Designing a minibinder for an AP2/ERF domain-containing protein

The surface this binder covers combines strands, helices and loops, and mixes nonpolar side chains with acidic and basic ones. It belongs to an AP2/ERF domain-containing protein from Alphaproteobacteria.

Target sequence: MTETTGTGKWTQAGVPHKGWTCIDIEELEEQDHLCEMCEARHIRFVHVMEHSDHGETLRVGCVCAGHMEEDLVGARKREAGFKGERNRRKRWLSREWLVSSVGNEFLNTNDGFNVVVYPKGAIWGARVQHRGSGYQRTSKLPYQTQDQAKLAAFDAMIGMKHSAPWINR

Starting binder, 84 residues: MSFKELLEKTKEELKKAPDEEIFDVFGRFAPKAYELIEKLPEEERKRLQKELDKLNQVEFGYFPLDFRRRMLRRRLKKFIEAAQ

Predicted structure:
């Protein structure tokens, strides 16, 4: 078989090969979706790609996405970040959450984050702080359960570790 | 305001909003949507609540801000279309 760029829409006239932008990433329940660019590989993690010269988005695997946006490393990082934290996310709820003097559950992580979840009437909020810098993010939207707030805080913490926004303030 | 009216209002706001306003659009939409969805028949209510919970996670999520704005715009548009 040819390389990924040698099949499907890669060989179709009028389809741009470069200049695409990723606008979403999705996980499917099964690895049964055919990449819409190469039309040769079944994928579970879908990168949604958009191009001004193509009238519809294409739902593709990370290799095709990387070629289409001319950033193979970036596409792989996007997918790895999306999936690589799943097991740690599950274990996050099972940790020994501490209780503050005002009754809110919190954690201090070994890598320097303070995470607090707190009730806001009938809904829940979360705050994640990098202790060394004082940089923090606070949720602005309602979480319907405490566990949802905890999981959102995990995702925010991991995103902060990746981007390290306190370095570039 | 009915759920259908909320969906149409938000659809129009989404067409006009620049990316930096998308979280504001969703912030006005989400609390009202949860309230109105609660009144729907059980099967539709459960389905829509589940989808709305997924949207709610985008704001405080893993990805950089610019990507989260694009992601939310696409997913909110799809939510509205599927709910109509």

All structures here, and all gains, losses and ties, are computed rather than measured.

At the start, the binder's third helix lies against the target from Arg137 to Ala156. A loop crosses target Gly81 and Phe82, and the fourth helix follows the target strand from Cys22 to Glu26. Each design is made from, and compared with, the current lead, initially the starting binder.

Pick the right word for binding after N56E with R70E: stronger or weaker?

Prediction: Weaker. Binder Asn56 hydrogen bonds to the backbone of target Pro142, and binder Arg70 rests on target Ile23. With two glutamates, the design cannot be placed reliably. New negative charge near target Asp24 may be unwelcome, but either substitution could be responsible. Neither is kept.

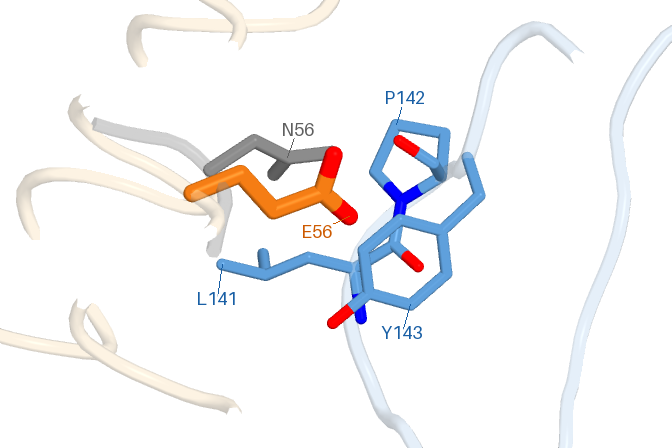
N56E laid onto the earlier pose, with the old side chain gray, the new one orange, and target Leu141, Pro142 and Tyr143 blue. Only one of the repeated predictions is pictured each time, with dashes for its possible hydrogen bonds; the description keeps to bonds found in a majority of the models.

Would R70T with M71Y help or hurt the interaction?

Prediction: Hurt. These neighbors on the binder's fourth helix cover target Ile23 and Asp24, respectively. Short threonine and bulky tyrosine may follow the strand less easily than flexible arginine and methionine, though there is no dependable pose to inspect. The starting binder stays.

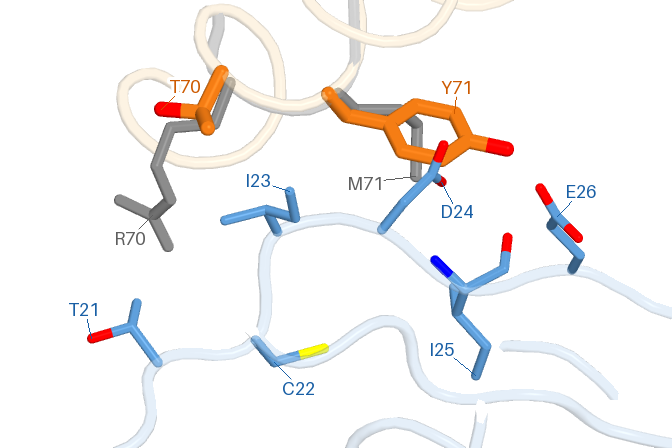
R70T and M71Y laid onto the earlier pose beside target Thr21 through Glu26.

Is the R74Y design a weaker or stronger partner for the target?

Prediction: Much stronger, it appears. Arg74, on the binder's fourth helix, lies against target Ile23, Asp24 and Val48 and forms salt bridges with Asp24 and Glu26. Tyrosine gives up both bridges but keeps the packing, which suggests that a ring suits this partly nonpolar patch better than a charge. This becomes the current lead.

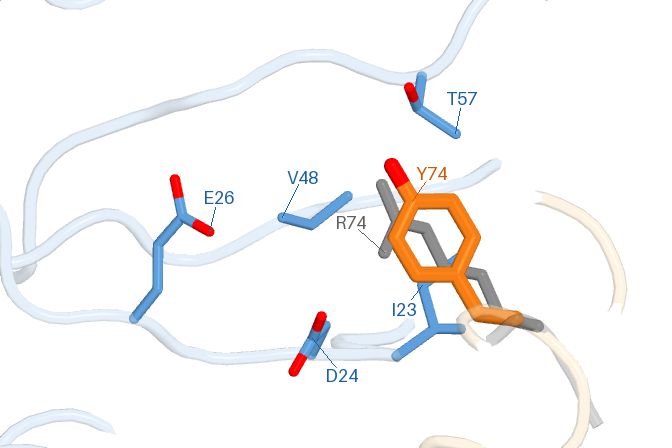
R74Y with target Ile23, Asp24, Glu26, Val48 and Thr57.

Does binding rise after M71N?

Prediction: No, it falls sharply. Binder Met71 only grazes target Ile23, Asp24 and Ile25, yet the shorter, polar asparagine leaves no trustworthy pose. Such light contacts do not explain so large a loss. Methionine stays.

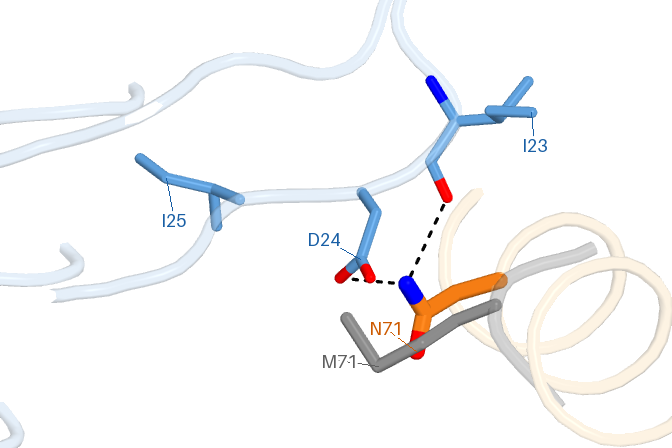
M71N beside target Ile23, Asp24 and Ile25.

Is binding better after F60Y, or not?

Prediction: Not. It is far worse. Phe60, on the binder's third helix, nestles among target Ala126, Val128, Ala152, Ala153, Ala156 and the stretch from Arg137 to Ser139. Tyrosine adds a hydroxyl that this largely nonpolar pocket may struggle to accommodate in the present pose. The design has no clear placement and is dropped.

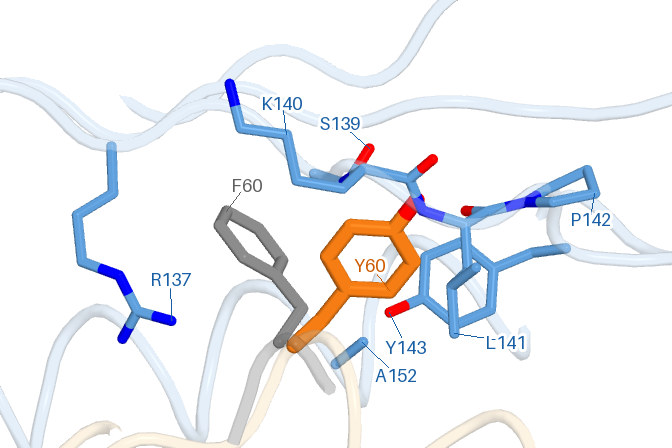
F60Y laid onto the earlier pose near target Arg137, Ser139, Tyr143 and Ala152.

Which word fits binding after F60I: stronger or weaker?

Prediction: Much weaker. Isoleucine keeps binder position 60 nonpolar, but the pose again becomes uncertain. As the binder now sits, the pocket seems to require shape as well as greasiness, and a short, branched side chain is a poor copy of a flat ring. Phenylalanine remains.

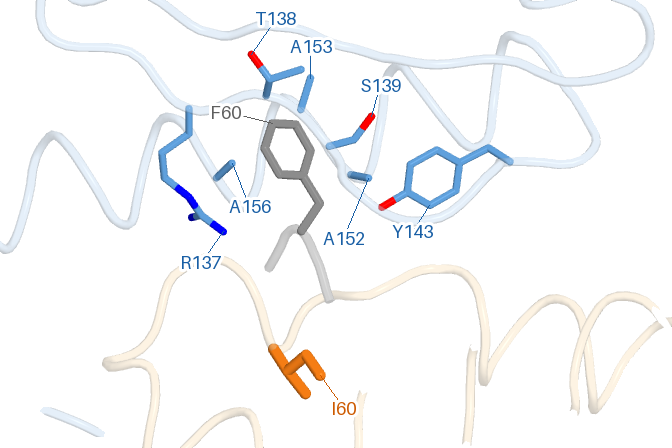
F60I laid onto the earlier pose near target Arg137, Ala152, Ala153 and Ala156.

Would E59Q help or hurt the interaction?

Prediction: Hurt, badly. Glu59, on the binder's third helix, lies against target Lys140 and Leu141 and hydrogen bonds to the Lys140 backbone. Glutamine is similar in size but neutral, and gives no settled pose, so the carboxylate probably matters for its charge or as a hydrogen bond acceptor. Glutamate is retained.

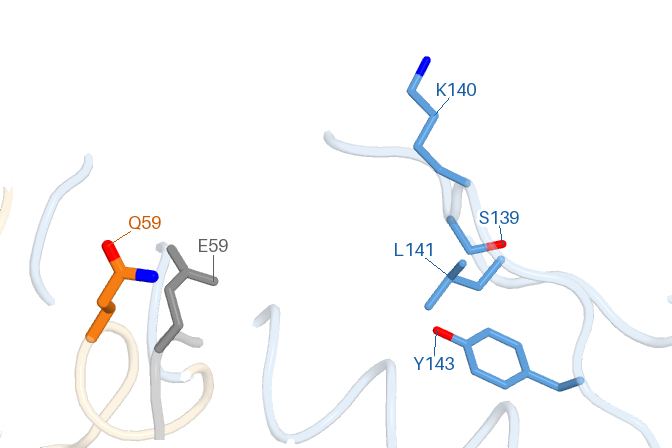
E59Q with target Ser139, Lys140, Leu141 and Tyr143.

Does R70E alone make a weaker or stronger partner?

Prediction: Far weaker, it appears. In the current lead, binder Arg70 touches target Thr21 and Ile23 and hydrogen bonds to the backbone of Cys22. A glutamate side chain cannot donate such a bond and may be repelled by the acidic strand. No convincing complex emerges, and arginine stays.

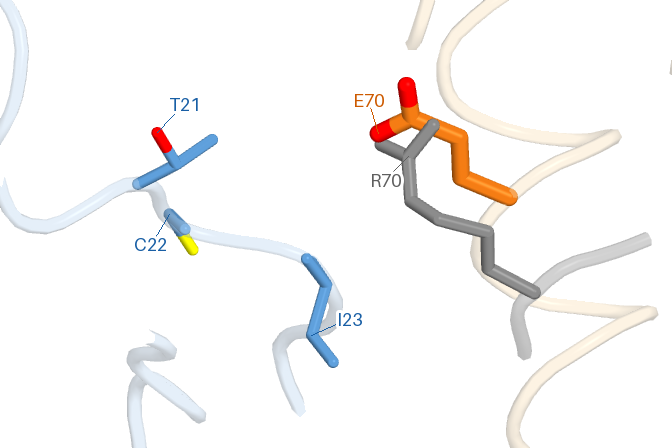
R70E beside target Thr21, Cys22 and Ile23.

Does binding rise after D53F with F63L?

Prediction: Yes, it rises. On the binder's third helix, Asp53 touches and hydrogen bonds to target Gln148, whereas Phe53 spreads over target Tyr143, Gln148 and Leu151. In the binder's loop, Phe63 meets target Ile25 and Phe82, whereas Leu63 meets Arg78, Gly81 and Phe82. Broader packing may explain the gain, though the credit cannot be divided.

The pose also shifts. Binder Tyr34 moves from target Gln144 to Leu141, binder Gln49 reaches target Gln144, and binder Phe60 now rests on target Asp155. Binder Phe26 loses target Leu141, and binder Asn56 loses its bond to target Pro142. Both substitutions join the current lead.

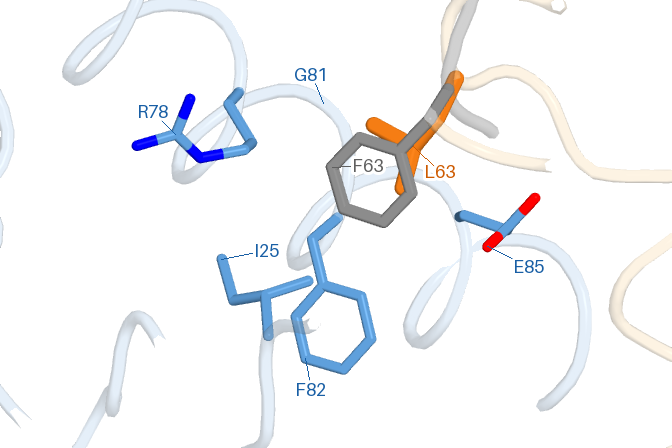
F63L, with the old binder laid onto the new pose, near target Ile25, Arg78, Gly81 and Phe82.

Is binding better after F53S, or not?

Prediction: Not. It is much worse. Small, polar serine probably cannot cover target Tyr143, Gln148 and Leu151 as binder Phe53 does, and the design's placement is doubtful. This supports a role for the ring itself, which is kept.

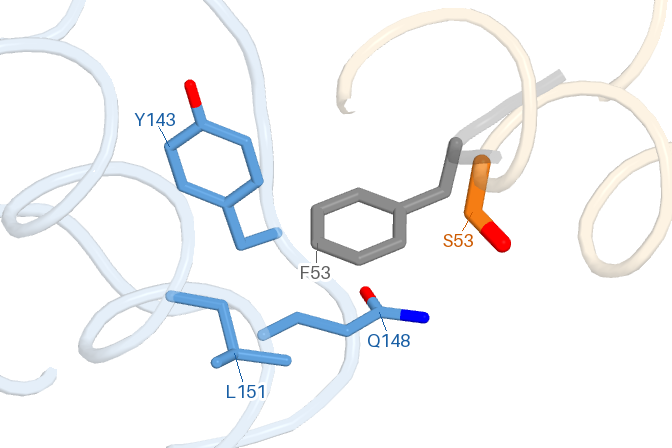
F53S laid onto the earlier pose beside target Tyr143, Gln148 and Leu151.

Pick the word for binding after G61E with M71Y: stronger or weaker?

Prediction: Far weaker. Gly61 in the binder's loop brushes target Glu85, Arg89 and His162, while binder Met71 sits on target Asp24. The new pair yields no reliable pose and is discarded. M71Y has now appeared in two losing designs, but never alone, so its share is unknown.

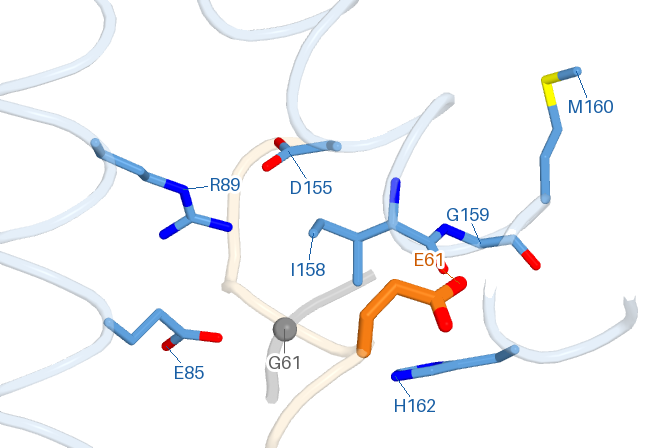
G61E laid onto the earlier pose near target Glu85, Arg89, Asp155 and His162.

Would F60G help or hurt the interaction?

Prediction: Neither, really. Since the shift, binder Phe60 leans only on target Asp155, and glycine just skims Glu85, Asp155 and Ile158. Binder Tyr34 and Gln49 also lose their contacts with target Leu141 and Gln144. The ring presumably matters less outside its earlier pocket, so a lesson from one pose may not transfer to another. The current lead keeps Phe60.

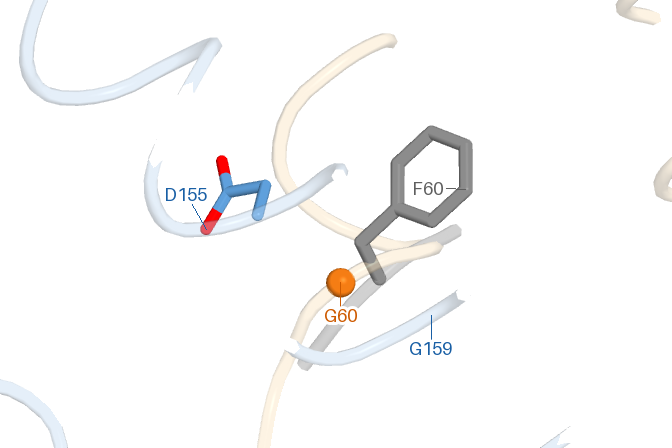
F60G with target Asp155 and Gly159.

Is the design with Y62W and F67W a weaker or stronger partner?

Prediction: Much weaker, it appears. Tyr62 in the binder's loop contacts target Arg88, Phe154 and Ile158, and Phe67 on its fourth helix covers target Cys22 through Ile25 and Arg78. Tryptophan may be too large at either site, but no firm pose shows which. Neither substitution is kept.

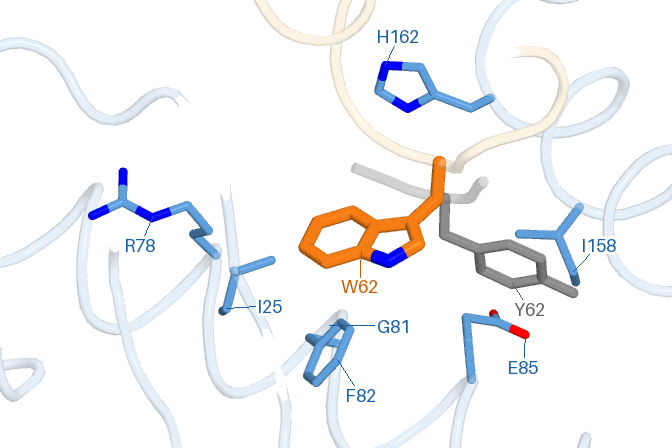
Y62W near target Gly81, Phe82, Glu85, Ile158 and His162.

Does binding rise after Y62L?

Prediction: No, it stays about flat. Binder Leu62 keeps the backbone hydrogen bond to target Glu85 and the contact with Arg88, trading Phe154 and Ile158 for packing against Glu85. A backbone bond needs no particular side chain, which may explain the tolerance. The current lead retains tyrosine.

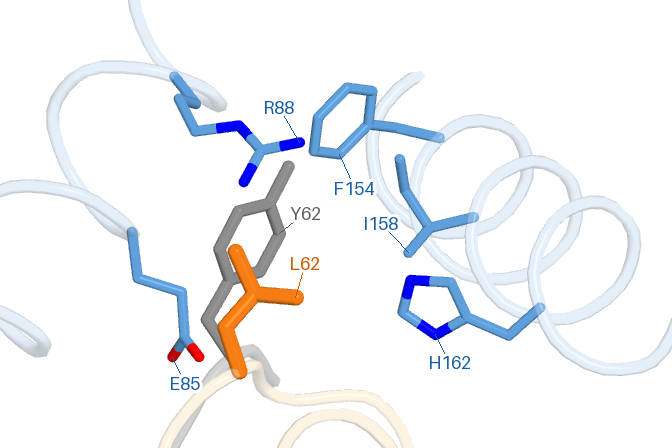
Y62L with target Glu85, Arg88, Phe154 and Ile158.

Is binding better after N56L with G61Y, or not?

Prediction: Better, yes, by a wide margin. Binder Asn56 hardly reaches target Leu141 and Tyr143, whereas Leu56 presses against both and hydrogen bonds to Tyr143 through its own backbone. Binder Tyr61 replaces glycine's glancing contacts with packing against target Phe82.

The pose shifts again, bringing Phe23 and Phe26 of the binder's second helix onto target Leu141, and binder Pro31 onto target Pro142. Binder Tyr34, Gln49 and Phe53 lose target Leu141, Gln144 and Tyr143, respectively. More buried nonpolar surface is a plausible reason for the gain, which belongs to the pair. This becomes the current lead.

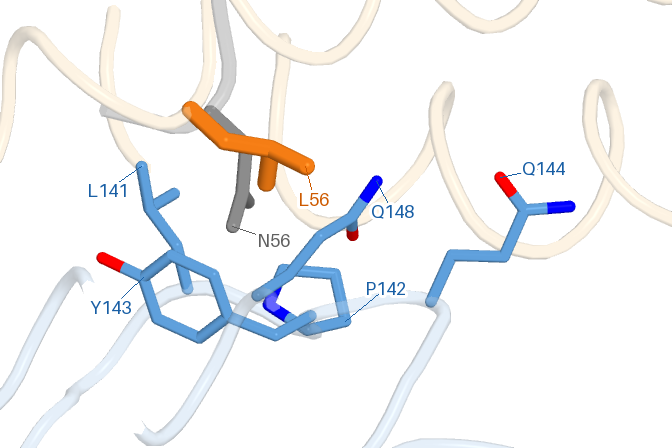
N56L, with the old binder laid onto the new pose, beside target Leu141 through Gln144 and Gln148.

Which word fits binding after R75M: stronger or weaker?

Prediction: Much weaker. Arg75, on the binder's fourth helix, lies against target Asp24, forms a salt bridge with it and hydrogen bonds to the backbone of target Ile25. Methionine can make neither polar interaction, which likely explains why no secure pose is found. Arginine stays.

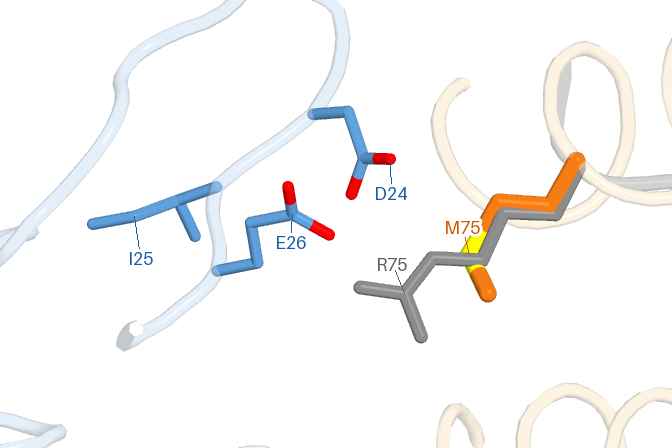
R75M laid onto the earlier pose beside target Asp24, Ile25 and Glu26.

The best design overall carries D53F, N56L, G61Y, F63L and R74Y. Its interface is modelled with confidence, and it is predicted to bind far better than the starting binder.

Final sequence: MSFKELLEKTKEELKKAPDEEIFDVFGRFAPKAYELIEKLPEEERKRLQKELFKLLQVEFYYLPLDFRRRMLRYRLKKFIEAAQ

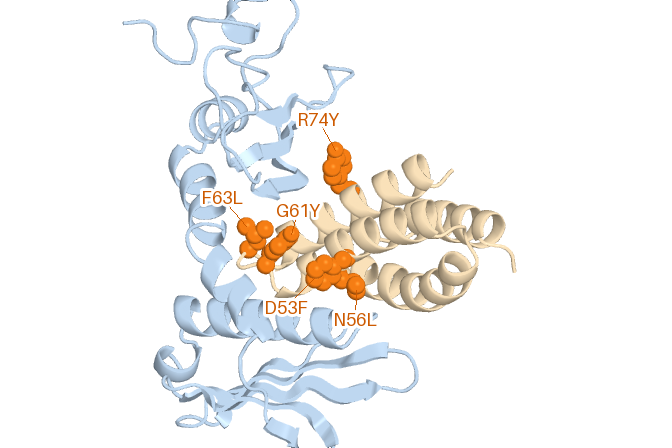
The final complex, with the target pale blue, the binder pale orange and the side chains that differ from the start as orange spheres.

What does this target want from a binder? Along its strand from Cys22 to Glu26, the predictions favor binder Tyr74 over target Ile23 and Val48, and binder Arg75 paired with target Asp24. They also favor keeping binder Met71 and Arg70, although Arg70 is not among the final contacts.

Around target Leu141, Tyr143 and Leu151, they favor nonpolar bulk from binder Phe53 and Leu56, supported by the second helix and by hydrogen bonds from binder Glu59. Binder Tyr61 and Leu63 cover target Phe82, though both, like Leu56, are tested only in pairs. Binder Phe60 seems to matter when it faces target Ala152 and Ala156, as it does again in the final pose, while binder position 62 tolerates leucine in the one pose tested.

The predictions advise against serine at binder position 53, glutamine at 59, tyrosine or isoleucine at a pocketed 60, paired tryptophans at 62 and 67, glutamate at 70, asparagine at 71 and methionine at 75.